The target is an FeS assembly protein from Entomoplasmatales, or possibly one domain of it: MFNKADKIQLRQIIMEHYTEPENKGLIKNEKAIIKFQDSPTCSDEINVQLLIENNKIINARFDGNACAISTASTDILSSKLINLTLSEAEEQLVNYYNMIAGNDYNEQILDELIAFWEINKQGNRINCALLGADGFRKILKGEE

The starting binder is a nanobody of 112 residues: EVQLVESGGGLVQAGGSLRLSCVASGISLKDGLLAWYRQPPGNERDWVATIIDGRTSYADSVKGRFTVSRDNAKNTLYLQMNSLEPEDTATYYCWDVHHNIWGQGTLVTVSS

Predicted structure:
């Protein structure tokens, strides 16, 4: 559905997830894992949260104070990760990293994340686009 | 004070091997999204290889011949290049994607 050549559509995706995020607000659950993320380059600060049961992501949430790029990428990623196994979630994240780094990537599984396909041409915004992804990655790896 | 410095380039015969190094100072390469790019003479930079954690990716043109790796203790990113071809001639750059920092490059010339 999403055409990466349609810059108006891509910008609209970002603004919709920034202004009306679907996954903003942490849940209260002792088993949910939270990771704090901050960026030295864009002053964003967020927490990302995963609830994992039986090798599957049951819920993905985030909260904090962040720019449109950080908020939208984290919100879209949260939706993408829900109901995935941990292995499927890692594949989604690696594919997103490949897109950001300018590598070959699987466009078919990005959905709305395609909105960030040219962010590497905006060097000062790269870190914003990786903020949520890094947090989720740290949870999946079991790192602090 | 933050920089990436590539080394290991030079002139090599077709079929030969080289190992490039990218030493970071002022930042840690651990947990980073790190890439090698190359710029052939008169062309734009092309992606070569990427590493994040233990996951690696390669451009089709180098797959099976090049290997990217990272040594966290030495804060160094490596590119092992085997079975070199003249079309591999380029200036090779390392890129720390998170910090958007590029090295100054190391020239690799592959002659027949």
């Amino acid at each position: 559905m999403f055409n990466k050549a349609d810059k108006i559509q891509l910008r609209q995706i970002i603004m919709e997830h920034y202004t009306e995020p679907e996954n903003k607000g942490l849940i209260k659950n002792e088993k949910a894992i939270i990771k704090f993320q901050d960026s030295p380059t864009c002053s964003d600060e967020i927490n990302v949260q995963l609830l994992i049961e039986n090798n599957k992501i049951i819920n993905a949430r985030f909260d904090g104070n962040a720019c449109a790029i950080s908020t939208a990428s984290t919100d879209i990623l949260s939706s993408k990760l829900i109901n995935l196994t941990l292995s499927e979630a890692e594949e989604q994240l690696v594919n997103y990293y490949n897109m950001i780094a300018g590598n070959d990537y699987n466009e078919q599984i990005l959905d709305e994340l395609i909105a960030f396909w040219e962010i590497n041409k905006q060097g000062n915004r790269i870190n914003c686009a990786l903020l949520g992804a890094d947090g989720f990655r740290k949870i999946l790896k079991g790192e602090e | 004070e933050v920089q990436l410095v590539e080394s290991g380039g030079g002139l090599v015969q077709a079929g030969g091997s080289l190992r490039l190094s990218c030493v970071a100072s002022g930042i840690s390469l651990k947990d980073g999204l790190l890439a090698w790019y190359r710029q052939p003479p008169g062309n734009e930079r092309d992606w070569v290889a990427t590493i994040i954690d233990g996951r690696t990716s390669y451009a089709d043109s180098v797959k099976g011949r090049f290997t990217v790796s990272r040594d966290n203790a030495k804060n160094t990113l490596y590119l092992q290049m085997n079975s070199l071809e003249p079309e591999d001639t380029a200036t090779y750059y390392c890129w720390d994607v998170h910090h958007n920092i590029w090295g100054q490059g190391t020239l690799v010339t592959v002659s027949s």

The site is mostly helical, with a nonpolar stretch (Val94, Tyr97, Ala101, Ile126, Leu130), charged residues including Glu90, Asp134, Arg137 and Lys141, and a loop carrying Asn103 and Asp104. Numbering runs sequentially along each chain, without an antibody scheme. All structures and outcomes here are model predictions, which real binding may not follow. The starting nanobody is the current lead until a candidate outranks it.

What happens with Asp53Thr + Asn100Arg? The pair is predicted to diminish binding sharply, leaving no reliable pose. In the lead, CDR2's Asp53 forms salt bridges with the target's Arg137 and Lys141, while CDR3's Asn100 rests on the target's Gly123 and Ile126. Lost charge pairing or added bulk could be responsible.

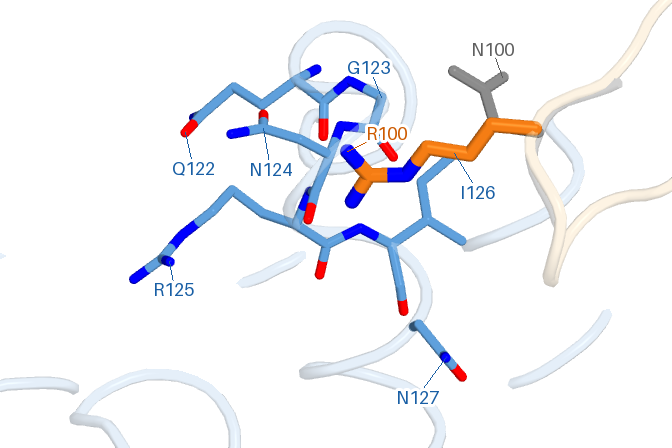
Asn100Arg overlaid on the earlier pose near the target's Gly123 and Ile126, with the old side chain gray, the new one orange and target residues blue. Each close-up shows one of several predicted models, with close polar atoms joined by dashes; only those that persist from model to model count as bonds in the text.

How does Asp53Glu fare? It ranks far worse, and the model cannot place it with confidence. Glutamate keeps the charge but adds a carbon, so pairing with the target's Arg137 and Lys141 may depend on reach as well.

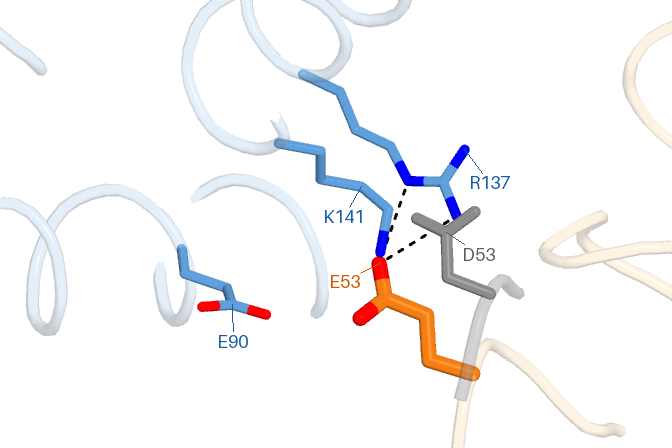
Asp53Glu with the target's Glu90, Arg137 and Lys141.

And Asn100Asp, on its own? This candidate is much less likely to bind, by the model. The aspartate still touches the target's Gly123 and Ile126, so the contacts do not explain the drop. A charge may be costly against that uncharged patch.

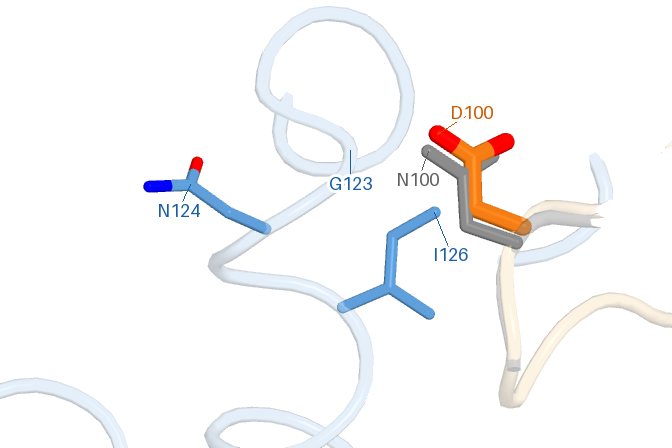
Asn100Asp with the target's Gly123, Asn124 and Ile126.

What does Ile52Pro do in CDR2? It is predicted to destabilize the complex severely. Isoleucine lies against the target's Tyr97 and Arg137, whereas the proline only grazes the target's Asn103, in a different pose. Its ring may both reshape the loop and leave that surface uncovered.

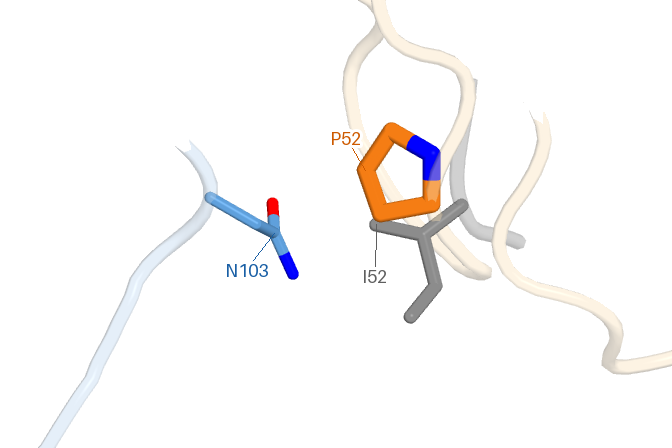
Ile52Pro near the target's Asn103, with the old binder overlaid on the new pose.

How about a larger side chain, Ile52Trp? It is far inferior by the score, with no dependable pose. Tryptophan is hydrophobic too, but probably too bulky for the space by the target's Tyr97 and Arg137.

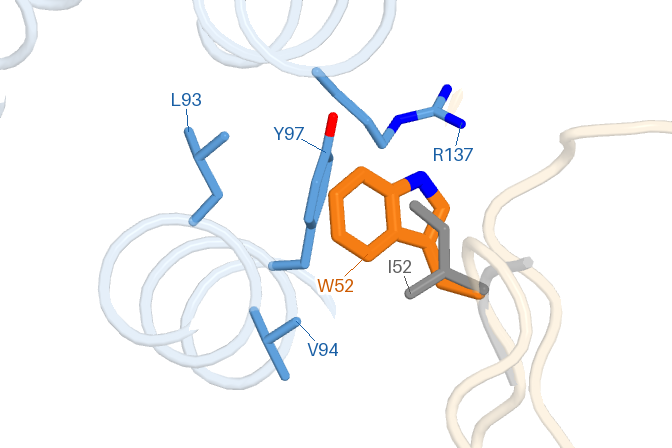
Ile52Trp overlaid on the earlier pose beside the target's Val94, Tyr97 and Arg137.

What about a polar one, Ile52Asn? Predicted binding falls steeply, and the placement is again uncertain. Asparagine is nearer isoleucine's size, but its amide is likely a poor partner for the ring of the target's Tyr97.

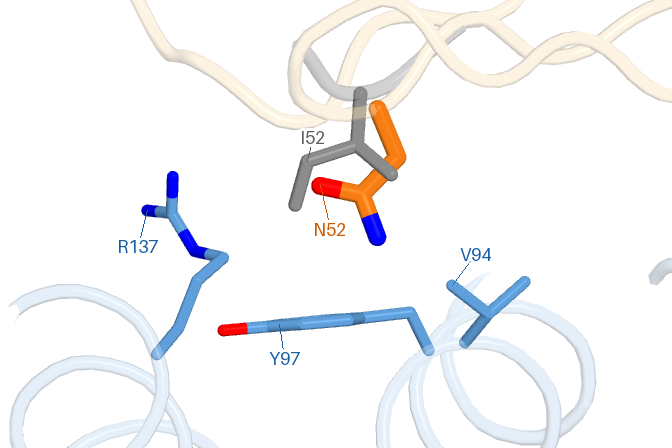
Ile52Asn overlaid on the earlier pose with the target's Val94, Tyr97 and Arg137.

In CDR1, what comes of Leu33Thr? The candidate ranks much worse and finds no convincing pose. Leucine covers the target's Tyr97 and Ala101, which a shorter, more polar threonine probably cannot do.

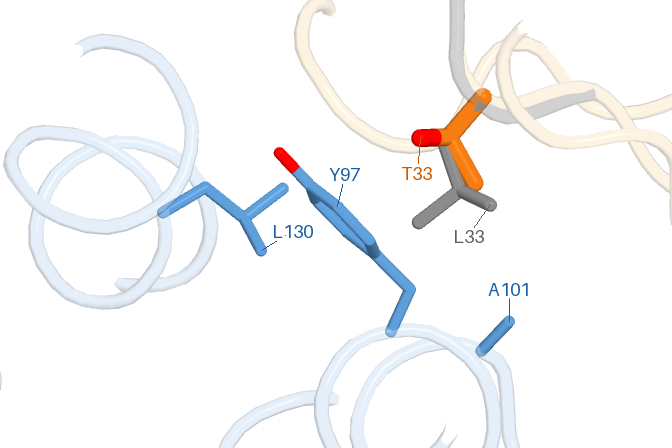
Leu33Thr overlaid on the earlier pose near the target's Tyr97, Ala101 and Leu130.

What is the effect of Val97Thr in CDR3? The model rates it far less likely to bind and settles on no pose. Valine touches the target's Ala101. Threonine has nearly the same shape, so swapping a methyl for a hydroxyl at a nonpolar contact is the plausible cost.

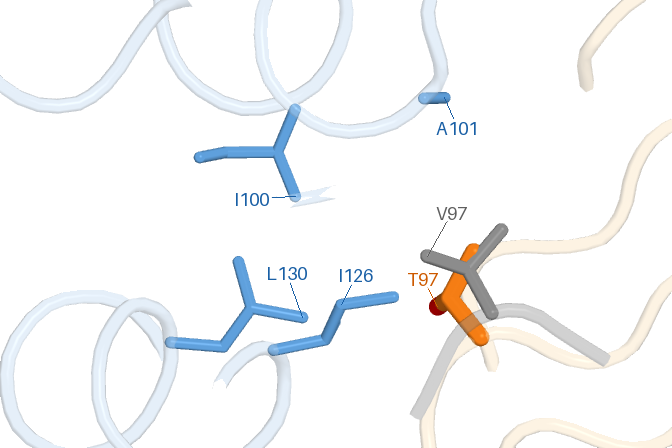
Val97Thr overlaid on the earlier pose among the target's Ile100, Ala101 and Ile126.

Where does Asp31Ser leave the nanobody? It is predicted to diminish binding greatly, with no trustworthy pose. This CDR1 aspartate makes a backbone hydrogen bond to the target's Arg137 and a salt bridge to its Lys141, while sitting near its Glu143. Losing the bridge may outweigh any relief from the like charge.

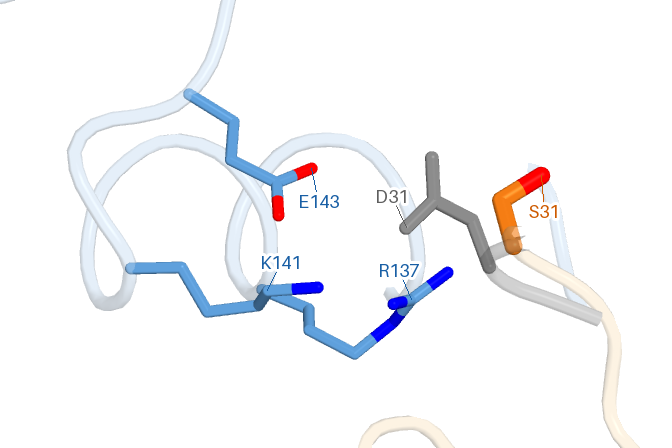
Asp31Ser overlaid on the earlier pose with the target's Arg137, Lys141 and Glu143.

What follows from Gly32Ser + Thr50Val? Together they are predicted to boost binding, and this candidate becomes the current lead. CDR1 position 32 has no consistent target contact before or after. In CDR2, valine keeps threonine's packing on the target's Asn103 but not its hydrogen bond. The binder's Trp47 also loses its bond to Asn103, while its His98 gains a backbone hydrogen bond to the target's Asn127. Serine might steady the loop, but neither mutation can be credited alone.

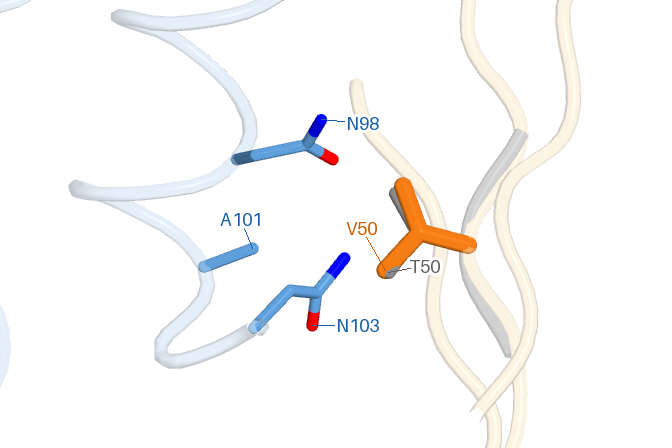
Thr50Val with the target's Asn98, Ala101 and Asn103.

With those in place, how does Arg55Leu perform? It is superior by the score and is carried forward. The CDR2 arginine formed a salt bridge with the target's Glu90 and touched its Val94; leucine packs against both. A compact nonpolar contact may be worth more here than a flexible ion pair. The binder's Tyr37 and Trp47 gain hydrogen bonds to the target's Gly102 backbone and Asp104, respectively. Meanwhile its Asp31 loses the backbone bond to Arg137, its Leu33 leaves Ala101, and its Val50 leaves Asn103.

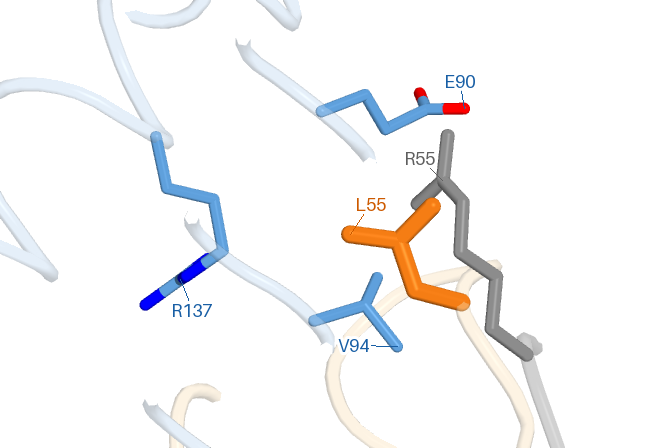
Arg55Leu with the target's Glu90, Val94 and Arg137.

What does Ser57Arg + His98Leu bring? The combination is predicted to destabilize the complex badly, and no firm pose emerges. CDR2's Ser57 hydrogen-bonds to the target's Asn98. CDR3's His98 bonds to the target's Asp134 and, through backbone, Asn127, while leaning on Leu130. Leucine cannot replace the side-chain bond and arginine may crowd its site, but their effects cannot be separated.

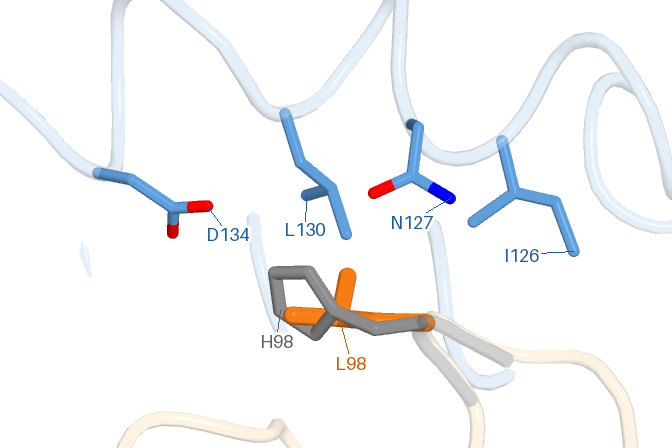
His98Leu overlaid on the earlier pose beside the target's Asn127, Leu130 and Asp134.

How does Val97Thr behave in the current lead? It ranks far worse here too. Valine now touches the target's Ile126, as does threonine, and the binder's Tyr37 gains a hydrogen bond to the target's Asn103. These contacts show no obvious fault, though a hydroxyl against a nonpolar surface would fit both results.

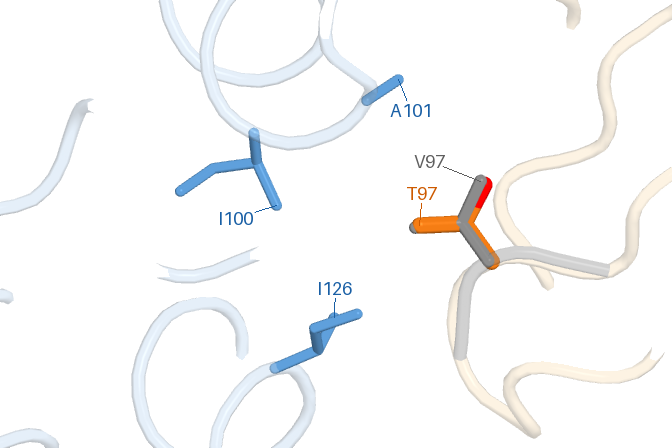
Val97Thr with the target's Ile100, Ala101 and Ile126.

And Val97Tyr? The model finds binding much less likely and the pose unresolved. A large ring with a polar tip probably cannot fit where valine meets the target's Ile126.

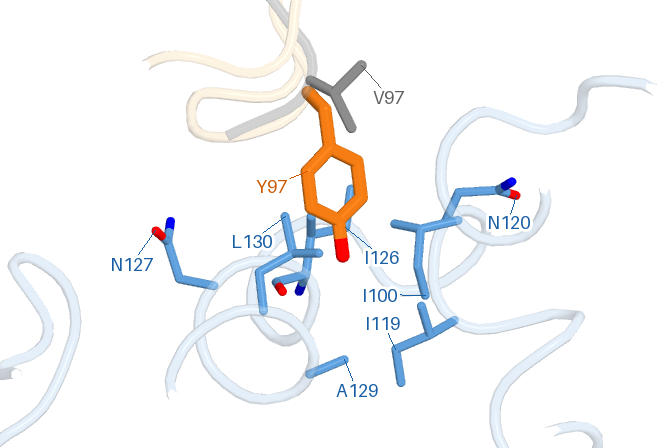
Val97Tyr overlaid on the earlier pose among the target's Ile100, Asn120, Ile126 and Leu130.

What happens with Trp95Arg, also in CDR3? It is predicted to stabilize the complex and takes over as the current lead. Tryptophan simply lay against the target's Ala101, while arginine hydrogen-bonds to that residue's backbone and to the target's Asn120. Its long reach and multiple donors seem to suit this spot. The binder's Leu55 now touches the target's Arg137 and its Val97 regains Ala101, although its Tyr37 loses the Gly102 bond and its Asp53 stops packing on Lys141.

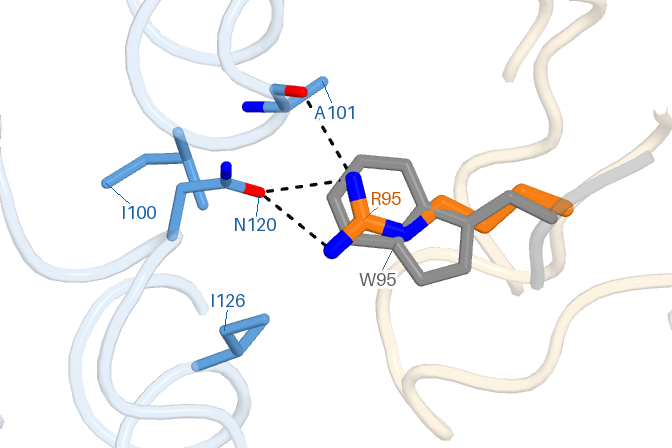
Trp95Arg with the target's Ala101, Asn120 and Ile126.

Back in CDR2, how does Ile52Asp compare? It is far inferior by the score. The aspartate still packs on the target's Tyr97, hydrogen-bonds to it and forms a salt bridge with the target's Arg137. However, the binder's Asp53 trades Arg137 for Lys141, and its Val97 loses the target's Ile126. The new polar bonds may not repay the cost of burying a charge.

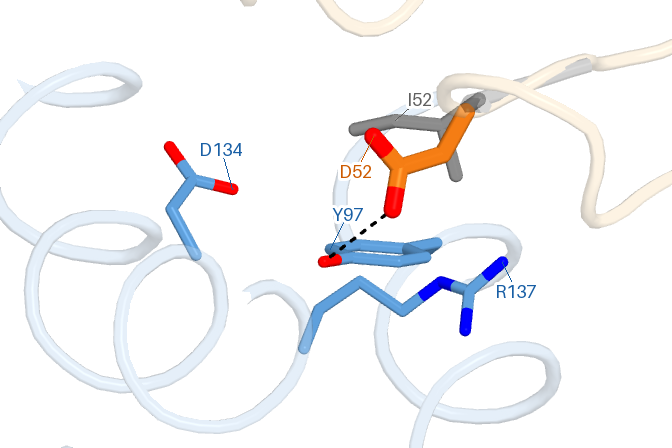
Ile52Asp with the target's Tyr97, Asp134 and Arg137.

What does Arg95Phe do? It is predicted to diminish binding. Phenylalanine cannot make arginine's hydrogen bonds to the target's Ala101 and Asn120, and finds no lasting contact. The binder's Val97 slips off Ala101 and Ile126, and its Asn100 off Gly123, though its Asp31 now touches the target's Lys138. This suggests that arginine helps seat CDR3.

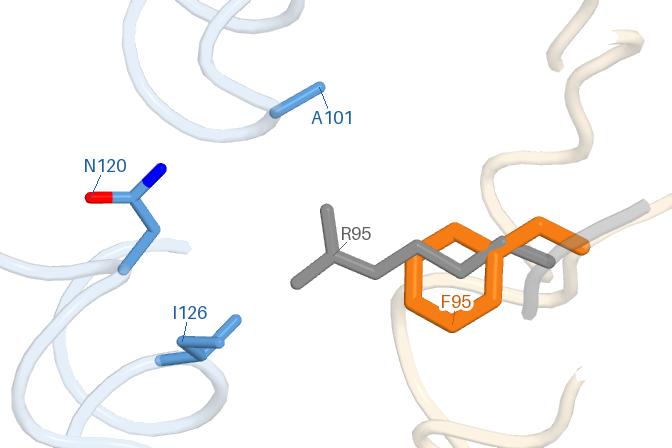
Arg95Phe with the target's Ala101, Asn120 and Ile126.

How does the isomer swap Ile52Leu turn out? It ranks far worse. Leucine meets the same target residues, Tyr97 and Arg137, so the contacts offer no explanation. Given the other replacements here, isoleucine's exact branching may matter.

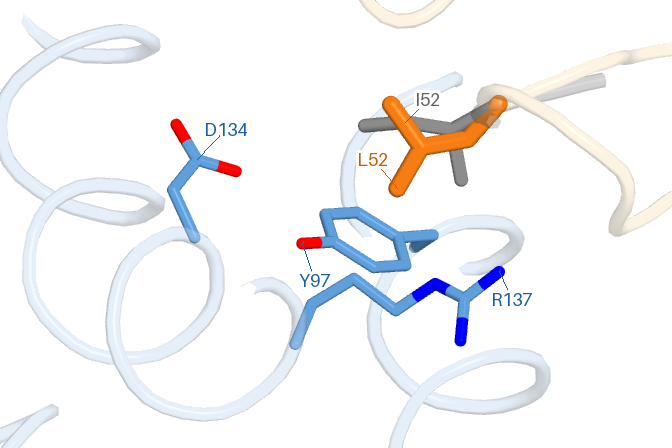
Ile52Leu with the target's Tyr97, Asp134 and Arg137.

The best design overall carries Gly32Ser + Thr50Val + Arg55Leu + Trp95Arg, and ranks far better than the start with a confidently predicted interface: EVQLVESGGGLVQAGGSLRLSCVASGISLKDSLLAWYRQPPGNERDWVAVIIDGLTSYADSVKGRFTVSRDNAKNTLYLQMNSLEPEDTATYYCRDVHHNIWGQGTLVTVSS

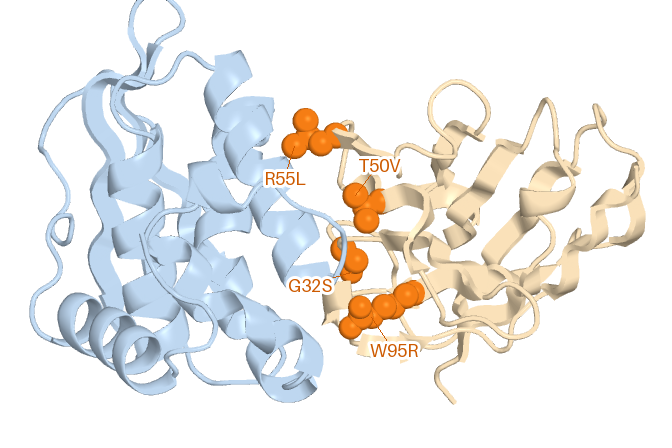
The final complex, with the target pale blue, the binder pale orange and side chains that differ from the start as orange spheres.

For this target, the predictions favor closely fitted aliphatic side chains on the helices: the binder's Ile52 and Leu33 against Tyr97, its Leu55 against Val94 and Arg137, and its Val97 against Ala101 and Ile126. Around them, they favor a long hydrogen-bond donor, the binder's Arg95, reaching the target's Asn120 and Ala101 backbone, and a short acid, its Asp53, paired with the target's Arg137. The binder's Asp31 and neutral Asn100 also appear worth keeping. Its Ser57 and His98 bond to the target's Asn98 and Asp134, though neither was tested alone, and its framework residues Tyr37 and Trp47 meet the target's Ala101 to Asp104 stretch.

The predictions argue against threonine at binder positions 33 and 97, large rings at 52 and 97, a longer acid at 53, a charge at 100 and a return to an aromatic at 95. At binder position 52, even a close relative of isoleucine is predicted to bind much less well.